Side-chain replacements in an antibody Fv against a DUF5615 protein

The target was a DUF5615 domain-containing protein from Nitrosopumilales, possibly one domain of a longer chain. The site spanned helix, strand and loop, mixing charged and hydrophobic side chains. Structures and binding effects described here were all predicted by a model, and none is an experimental finding.

Target sequence: MSDIEFLIDENILGLDRFLDGYEIKYRKIGDPDCPKRGSKDPEVAKFAQKNKLVVLTNDDKLTKQCDLLDVEYLFMDLRDFAKKVNEYSKSH

Starting Fv: VH: QVKLVESGGGVVQPGRSLRLSCEASGFTFDRYQDHWVRQAPGKGLEWVAVIFHDPSMIYYADSVKGRFTISRDNSKNTVFMQMDSLRAEDTAVYYCHRLEIDLLKIFSYWGQGTLVTVSS VL: DIQMTQSPSTLSASVGDRVTITCRASQFIDDNLAWYQQKPGKAPKLLIYKIDNLASGVPSRFSGSGSETHFTLTISSLQPDDVATYYCQEKSGYLVTFGQGTKVEIK

Folding the sequences together gives this model.
Amino acid sequence: MSDIEFLIDENILGLDRFLDGYEIKYRKIGDPDCPKRGSKDPEVAKFAQKNKLVVLTNDDKLTKQCDLLDVEYLFMDLRDFAKKVNEYSKSH
Amino acid sequence: QVKLVESGGGVVQPGRSLRLSCEASGFTFDRYQDHWVRQAPGKGLEWVAVIFHDPSMIYYADSVKGRFTISRDNSKNTVFMQMDSLRAEDTAVYYCHRLEIDLLKIFSYWGQGTLVTVSS
Amino acid sequence: DIQMTQSPSTLSASVGDRVTITCRASQFIDDNLAWYQQKPGKAPKLLIYKIDNLASGVPSRFSGSGSETHFTLTISSLQPDDVATYYCQEKSGYLVTFGQGTKVEIK
């Protein structure tokens, strides 16, 4: 359980600063021994598969590649935040 | 844990249609795939189709493409397979098979199967 | 299309024997190989996923190995409960392919 390691996708790299407070093991796109920034989604998903990483992403296309390779991921759904913005806008 | 129950099998003539259902119950995870796998009498397993938790991801074996349609109704926790233009070679027990992923482990659940016989 | 070829088609062995079943893919399938067990009249059961990961509740006498296009399932000490047909499966792309099966019997 506590040995799960995550891979932060390039679109949400800023997440690392918030994870540092929680003793969470992670790597990020662009780190040494990880895919470089701009790597294609299949390459990222295959890397996560081989290294047994759980992918953190807001990219729908990457989640589809992960699904094909049976790679686990947590999806940051920007639509949820957009709903909050819409509700705020309509109350004023 | 997931439980799967297939229904809709029966005996039909070639060229006719059947609709299979697979109802899922129990606790489920967000990341899953629902497959249909068939087994002709005395033969091995043959994969038929898949629908992912993302319903835009649907794929078919070449042997059924254009004749079979997989779909899902999330409000009923049920996967369907519409089988049109049935042929004798479609005679088989049809299993629904769910794969789920959680905490880097894969979980596999199978129904008991439903028999489809295509015969004159 | 990827072809998955198992050998042998039928295997007969004594209780306690080490049993090895092989599976060959017609193309590179990376780590996308699983093994299923099916007893007569029953649905299949997942034994091993991603070449060598034992599924929950599967006895430790089962193991998987291999790479690229050549894979093996090993039962270290055959038990009567292991009488079944075994299938390898690839899931390396949009499609899924099973091997033709290997029937394991007790002498």

Numbering is sequential along each chain. Binder residues are marked VH or VL, and unmarked residues belong to the target. Initially, CDR-H2 lay against the helical Lys64, Asp67 and Leu68, while CDR-H3 ran past the loop residues Asp70 and Glu72 toward Ile4 and Val54. Each mutant was compared with the parent, the best design up to that point.

The binder bearing VL glycine 93 to glutamate was predicted to outperform the parent. In CDR-L3, glycine had only grazed Leu68, whereas glutamate rested against it, probably through its methylenes. VL Asp30 also gained a salt bridge to Lys46, and VL Asn32 switched its hydrogen bond from Gln49 to Asp70. This mutant became the parent.

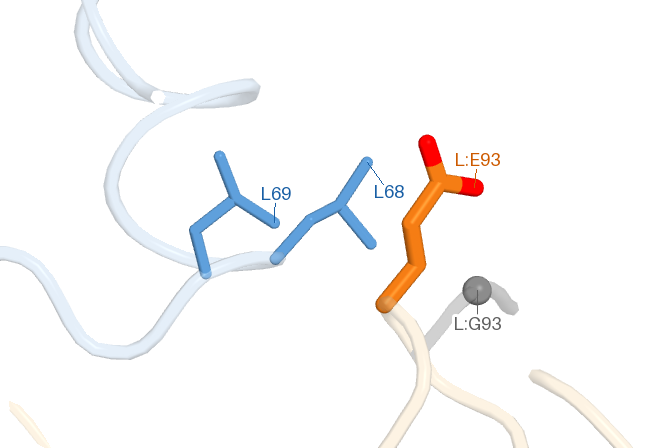
VL glycine 93 to glutamate beside Leu68 and Leu69, with the old side chain gray, the new one orange and target residues blue. Only one of the repeated predictions is pictured each time, with dashes for its possible hydrogen bonds; some don't hold up in repeat predictions, and the text doesn't count them.

Under VL tyrosine 94 to tryptophan, the modelled interface became much weaker. The CDR-L3 tyrosine had lain against Leu68. The bulkier indole may not have fitted there, but the mutant could not be placed reliably, leaving the cause uncertain. Tyrosine stayed.

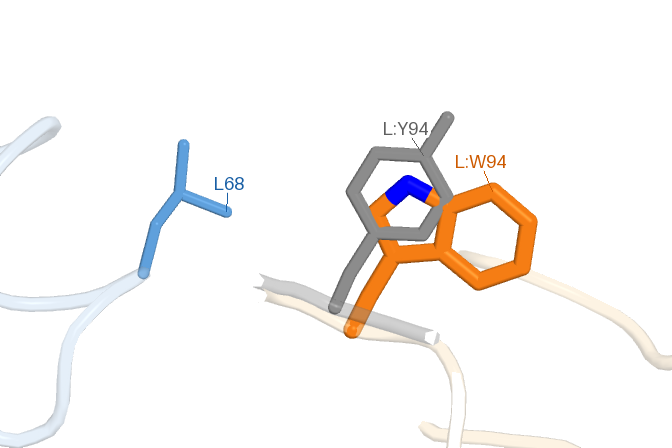
VL tyrosine 94 to tryptophan, with Leu68.

With VH aspartate 102 to leucine and VL isoleucine 51 to valine, the binder was expected to bind more avidly. The CDR-H3 aspartate had sat near the like-charged Glu72, which leucine merely brushed. VL position 51 made no lasting contact in either form, and VL Asn32 returned to Gln49. Relief of repulsion was the likeliest explanation, although neither replacement was tested alone. Both were carried forward.

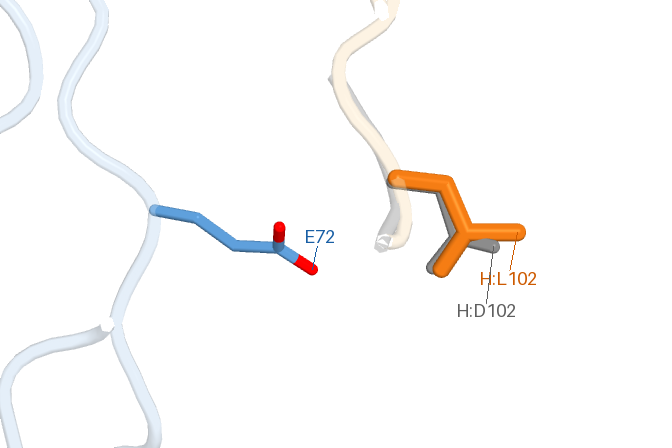
VH aspartate 102 to leucine, with Glu72.

When the binder underwent VH arginine 31 to phenylalanine, VH histidine 53 to arginine and VL tyrosine 94 to methionine, its complex was predicted to form less readily. The CDR-H1 phenylalanine spread over Asp67, Asp70, Val71 and Tyr73 but gave up arginine's hydrogen bond to the Tyr73 backbone. In CDR-H2, the new arginine made a salt bridge to Asp67 where histidine had made a hydrogen bond. Methionine hardly reached Leu68, and VH Ser56 released Lys64. The losses apparently outweighed the gains, though no single replacement could be blamed, and the parent stood.

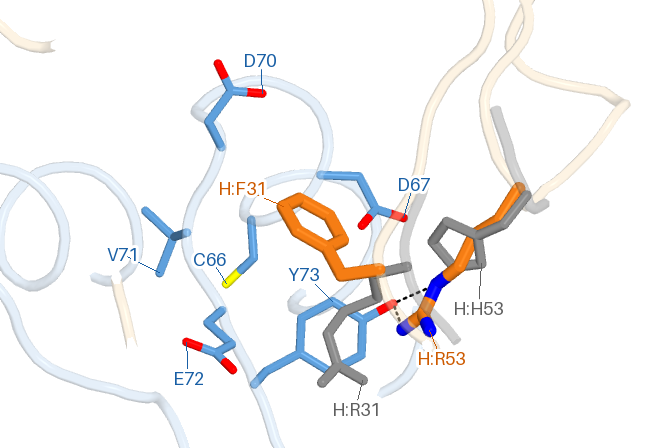
VH arginine 31 to phenylalanine and VH histidine 53 to arginine, near Asp67, Asp70, Val71 and Tyr73.

The VH leucine 103 to valine variant showed poorer predicted binding and was dropped. Valine kept this CDR-H3 position's Ile4 contact and backbone hydrogen bond to Glu72, and added Lys52, Leu53 and Val54. Its neighbor VH Leu104, however, lost both Val54 and its own backbone bond to Glu72. The shorter, beta-branched side chain seemed to reseat the loop unfavorably.

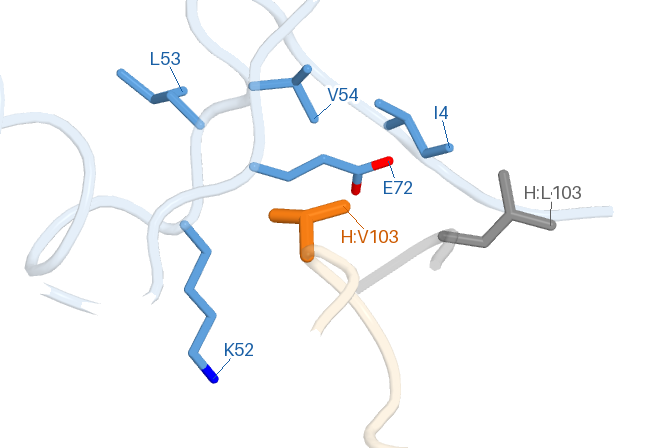
VH leucine 103 to valine among Ile4, Lys52, Leu53, Val54 and Glu72, with the old binder laid onto the new pose.

The binder bearing VH tyrosine 59 to glutamine and VL asparagine 32 to valine underperformed the parent in the model. Glutamine lost the contact that the CDR-H2 ring had made with Leu68. In CDR-L1, valine met Leu69 but could not replace asparagine's hydrogen bond to Gln49. Either loss might have been responsible, and neither replacement was kept.

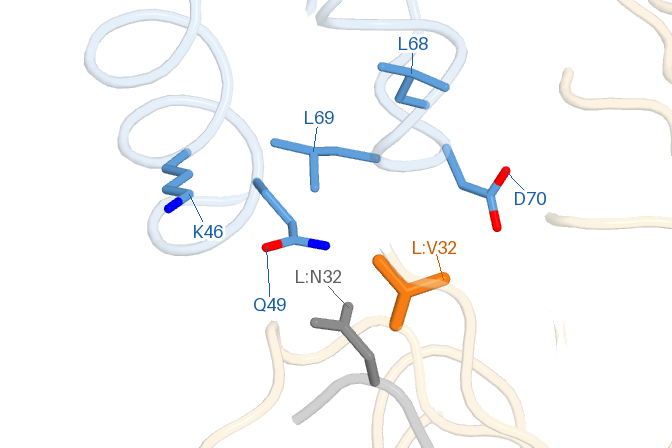
VL asparagine 32 to valine, near Lys46, Gln49, Leu68, Leu69 and Asp70.

Under VH isoleucine 106 to tyrosine, the computed interface became stronger. This CDR-H3 isoleucine had no persistent contact in the parent, and tyrosine only skimmed Asp70. Some contacts elsewhere lapsed, including the VH Ser56 hydrogen bond to Lys64, so the contacts did not explain the gain. The mutant became the parent.

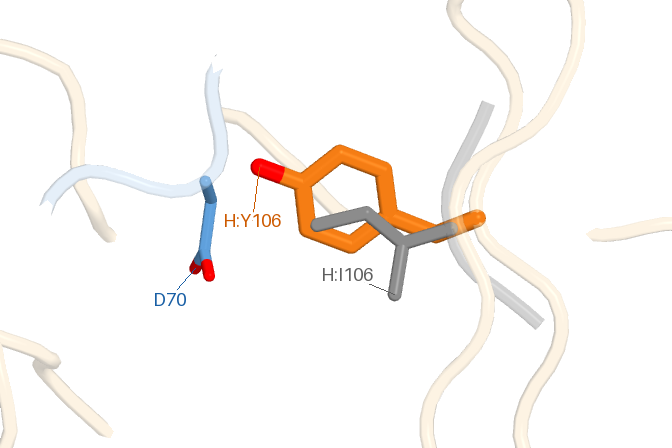
VH isoleucine 106 to tyrosine, with Asp70.

With VL aspartate 30 to glutamate, the binder was expected to bind about as before. Both acids formed a salt bridge from CDR-L1 to Lys46, whose flexible side chain presumably accommodated either length. Aspartate was retained.

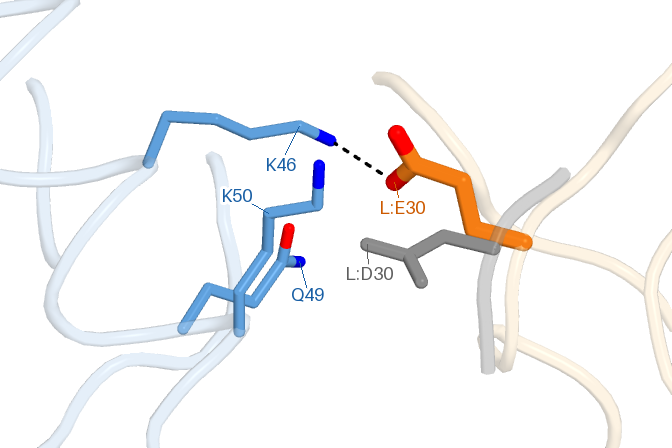
VL aspartate 30 to glutamate, with Lys46, Gln49 and Lys50.

When the binder underwent VH tyrosine 59 to arginine, VH isoleucine 101 to glycine and VH leucine 102 to methionine, its complex was predicted to form far less readily. Arginine still lay against Leu68, and methionine, like leucine, scarcely met Glu72. Glycine, however, lost isoleucine's contact with Asp70 and may have loosened CDR-H3, while VH Leu104 left Val54. That made glycine the main suspect, although it was not isolated. The parent was unchanged.

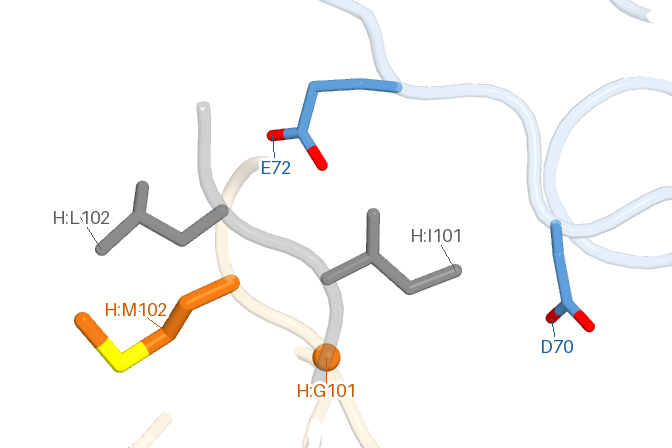
VH leucine 102 to methionine and VH isoleucine 101 to glycine, with Asp70 and Glu72.

The VH glutamate 100 to glutamine variant showed essentially unchanged predicted binding and was not adopted. Neither side chain engaged the target, so this CDR-H3 charge seemed to matter little.

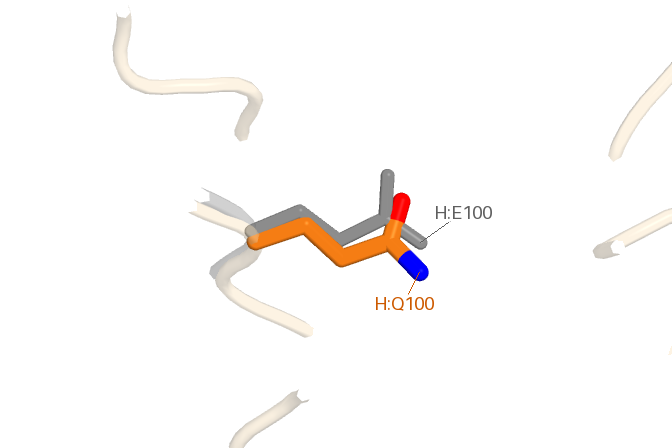
VH glutamate 100 to glutamine, with no target residue close enough to draw.

The binder bearing VH leucine 102 to phenylalanine performed like the parent in the model. The ring touched Glu72 as lightly as leucine had, suggesting that extra hydrophobic bulk found little to cover. Leucine stayed.

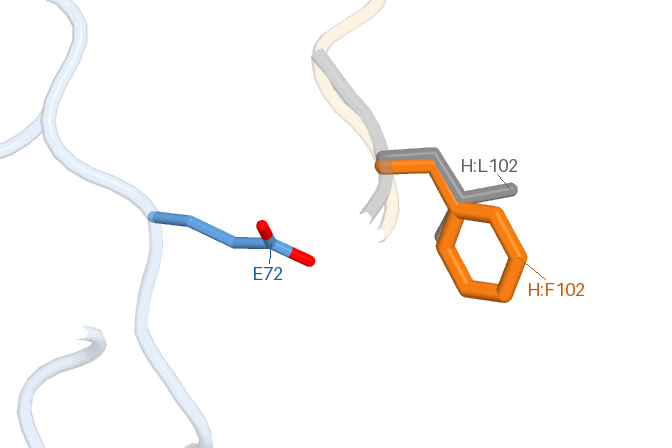
VH leucine 102 to phenylalanine, with Glu72.

Under VH isoleucine 101 to asparagine, the predicted interface became much weaker. Isoleucine had pressed against Asp70, while asparagine instead hydrogen-bonded to its backbone. An amide must shed water to make such a bond, which probably repaid little of the lost packing. Together with the glycine mutant, this suggested a need for nonpolar bulk here, even beside an acid. Isoleucine was kept.

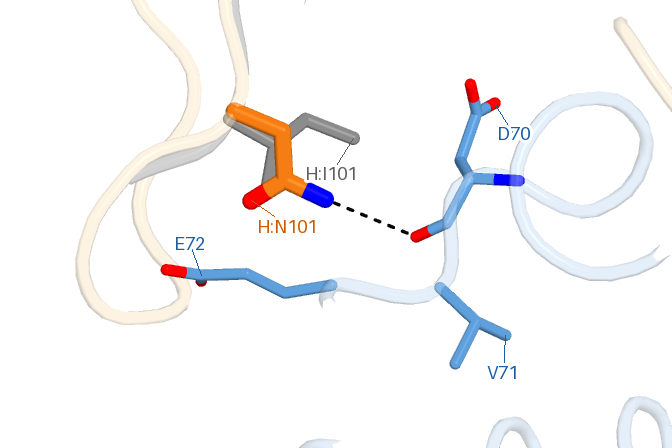
VH isoleucine 101 to asparagine, with Asp70, Val71 and Glu72.

With VH methionine 57 to leucine and VH leucine 104 to isoleucine, the binder was expected to bind less avidly. The CDR-H2 leucine still covered Lys64, Asp67 and Leu68, and isoleucine preserved the Ile4 and Val54 contacts and the backbone bond to Glu72. The contacts offered no explanation, though altered branching may have spoiled either fit. Both replacements were discarded.

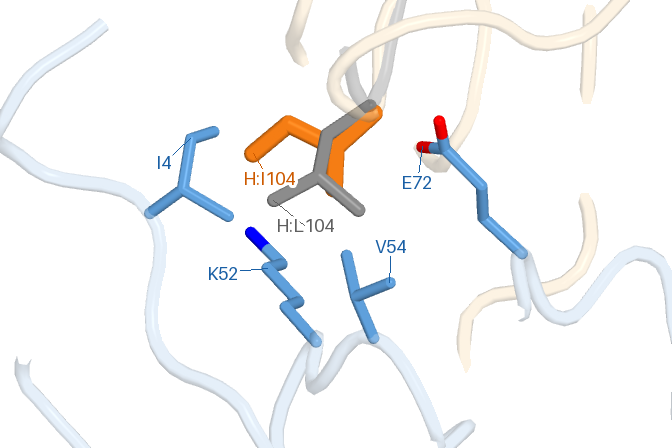
VH leucine 104 to isoleucine, with Ile4, Lys52, Val54 and Glu72.

When the binder underwent VH glutamate 100 to glutamine, VH leucine 103 to phenylalanine and VH lysine 105 to arginine, its complex was predicted to form more readily. Phenylalanine kept leucine's Ile4 contact and backbone bond to Glu72, and the other positions stayed clear of the target. Glutamine alone had made little difference, which pointed toward the ring, the arginine or the combination. Fuller coverage of Ile4 was plausible but unproven. This mutant became the parent.

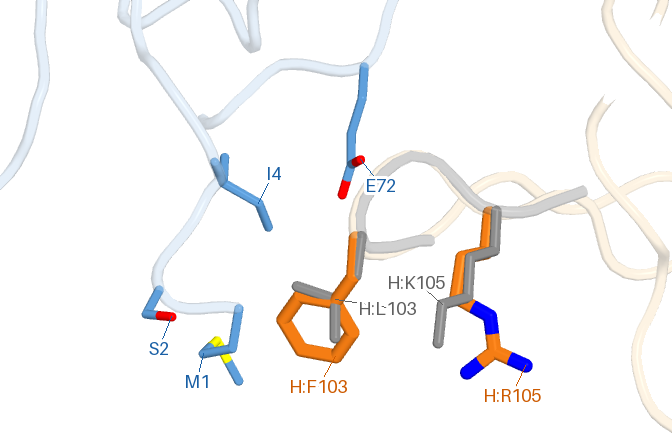
VH leucine 103 to phenylalanine and VH lysine 105 to arginine, with Met1, Ser2, Ile4 and Glu72.

The VL leucine 95 to serine variant showed about the same predicted binding. Neither residue reached the target from CDR-L3, and a new contact between VL Glu93 and Leu69 brought no evident benefit. Leucine was retained.

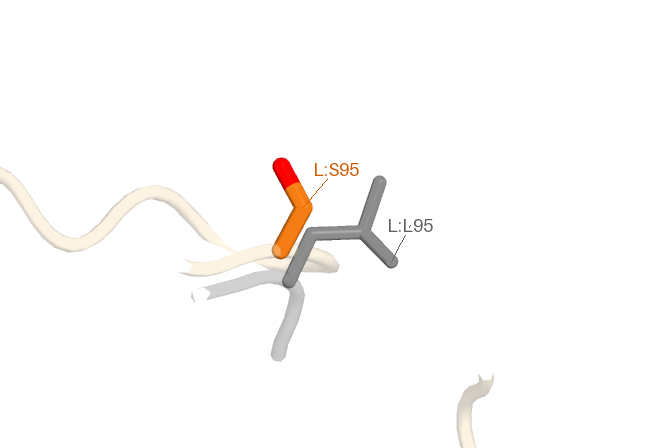
VL leucine 95 to serine, with no target residue close enough to draw.

The binder bearing VH leucine 99 to serine was predicted to underperform the parent and was set aside. Leucine had lightly touched Asp70, and serine did not. So small a loss, accompanied by gains at VH Gln33 and VH Ile101, hardly explained the result. Leucine may instead have supported the base of CDR-H3.

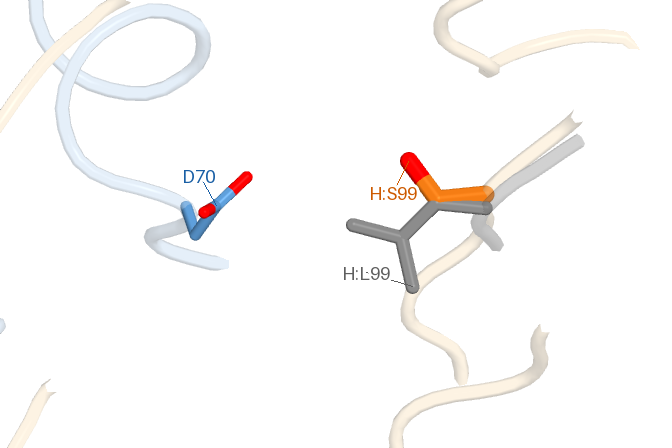
VH leucine 99 to serine, with Asp70.

The best design overall carried VH Gln100, Leu102, Phe103, Arg105 and Tyr106 with VL Val51 and Glu93. Its predicted binding was far better than that of the starting Fv, and its interface was modelled with moderate confidence.

Final Fv: VH: QVKLVESGGGVVQPGRSLRLSCEASGFTFDRYQDHWVRQAPGKGLEWVAVIFHDPSMIYYADSVKGRFTISRDNSKNTVFMQMDSLRAEDTAVYYCHRLQILFLRYFSYWGQGTLVTVSS VL: DIQMTQSPSTLSASVGDRVTITCRASQFIDDNLAWYQQKPGKAPKLLIYKVDNLASGVPSRFSGSGSETHFTLTISSLQPDDVATYYCQEKSEYLVTFGQGTKVEIK

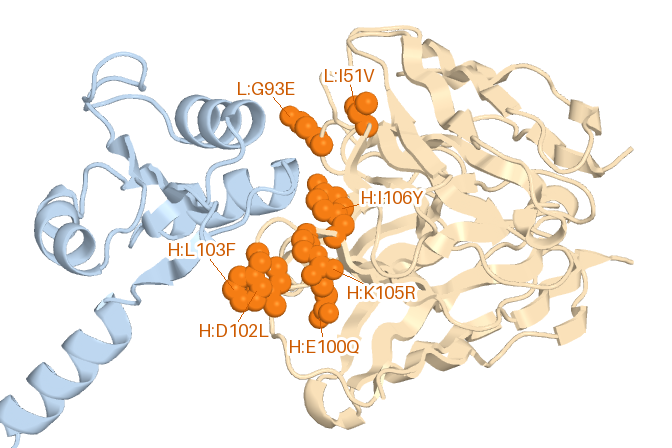
The final complex, with the target pale blue, the binder pale orange and side chains that differ from the start as orange spheres.

Overall, the predictions favored hydrophobic cover ringed by polar contacts. Leu68 was best served by VH Met57, VH Tyr59 and VL Tyr94. Ile4 and Val54 suited leucine or phenylalanine at VH 103 and leucine at VH 104, with both backbones bonded to Glu72. Asp70 took nonpolar packing from VH Ile101 alongside polar partners in VH Gln33 and VL Lys91. Around these, the best design paired VH Asp54 with Lys64, VH His53 with Asp67, VH Arg31 with Tyr73, VL Asn32 with Gln49, and VL Asp30 with Lys46, where glutamate served equally.

The predictions argued against tryptophan at VL 94, valine at VH 103, serine at VH 99, a polar or tiny residue at VH 101 and, less certainly, an acid at VH 102 beside Glu72. New contacts did not reliably help when they came at the expense of existing packing or backbone hydrogen bonds.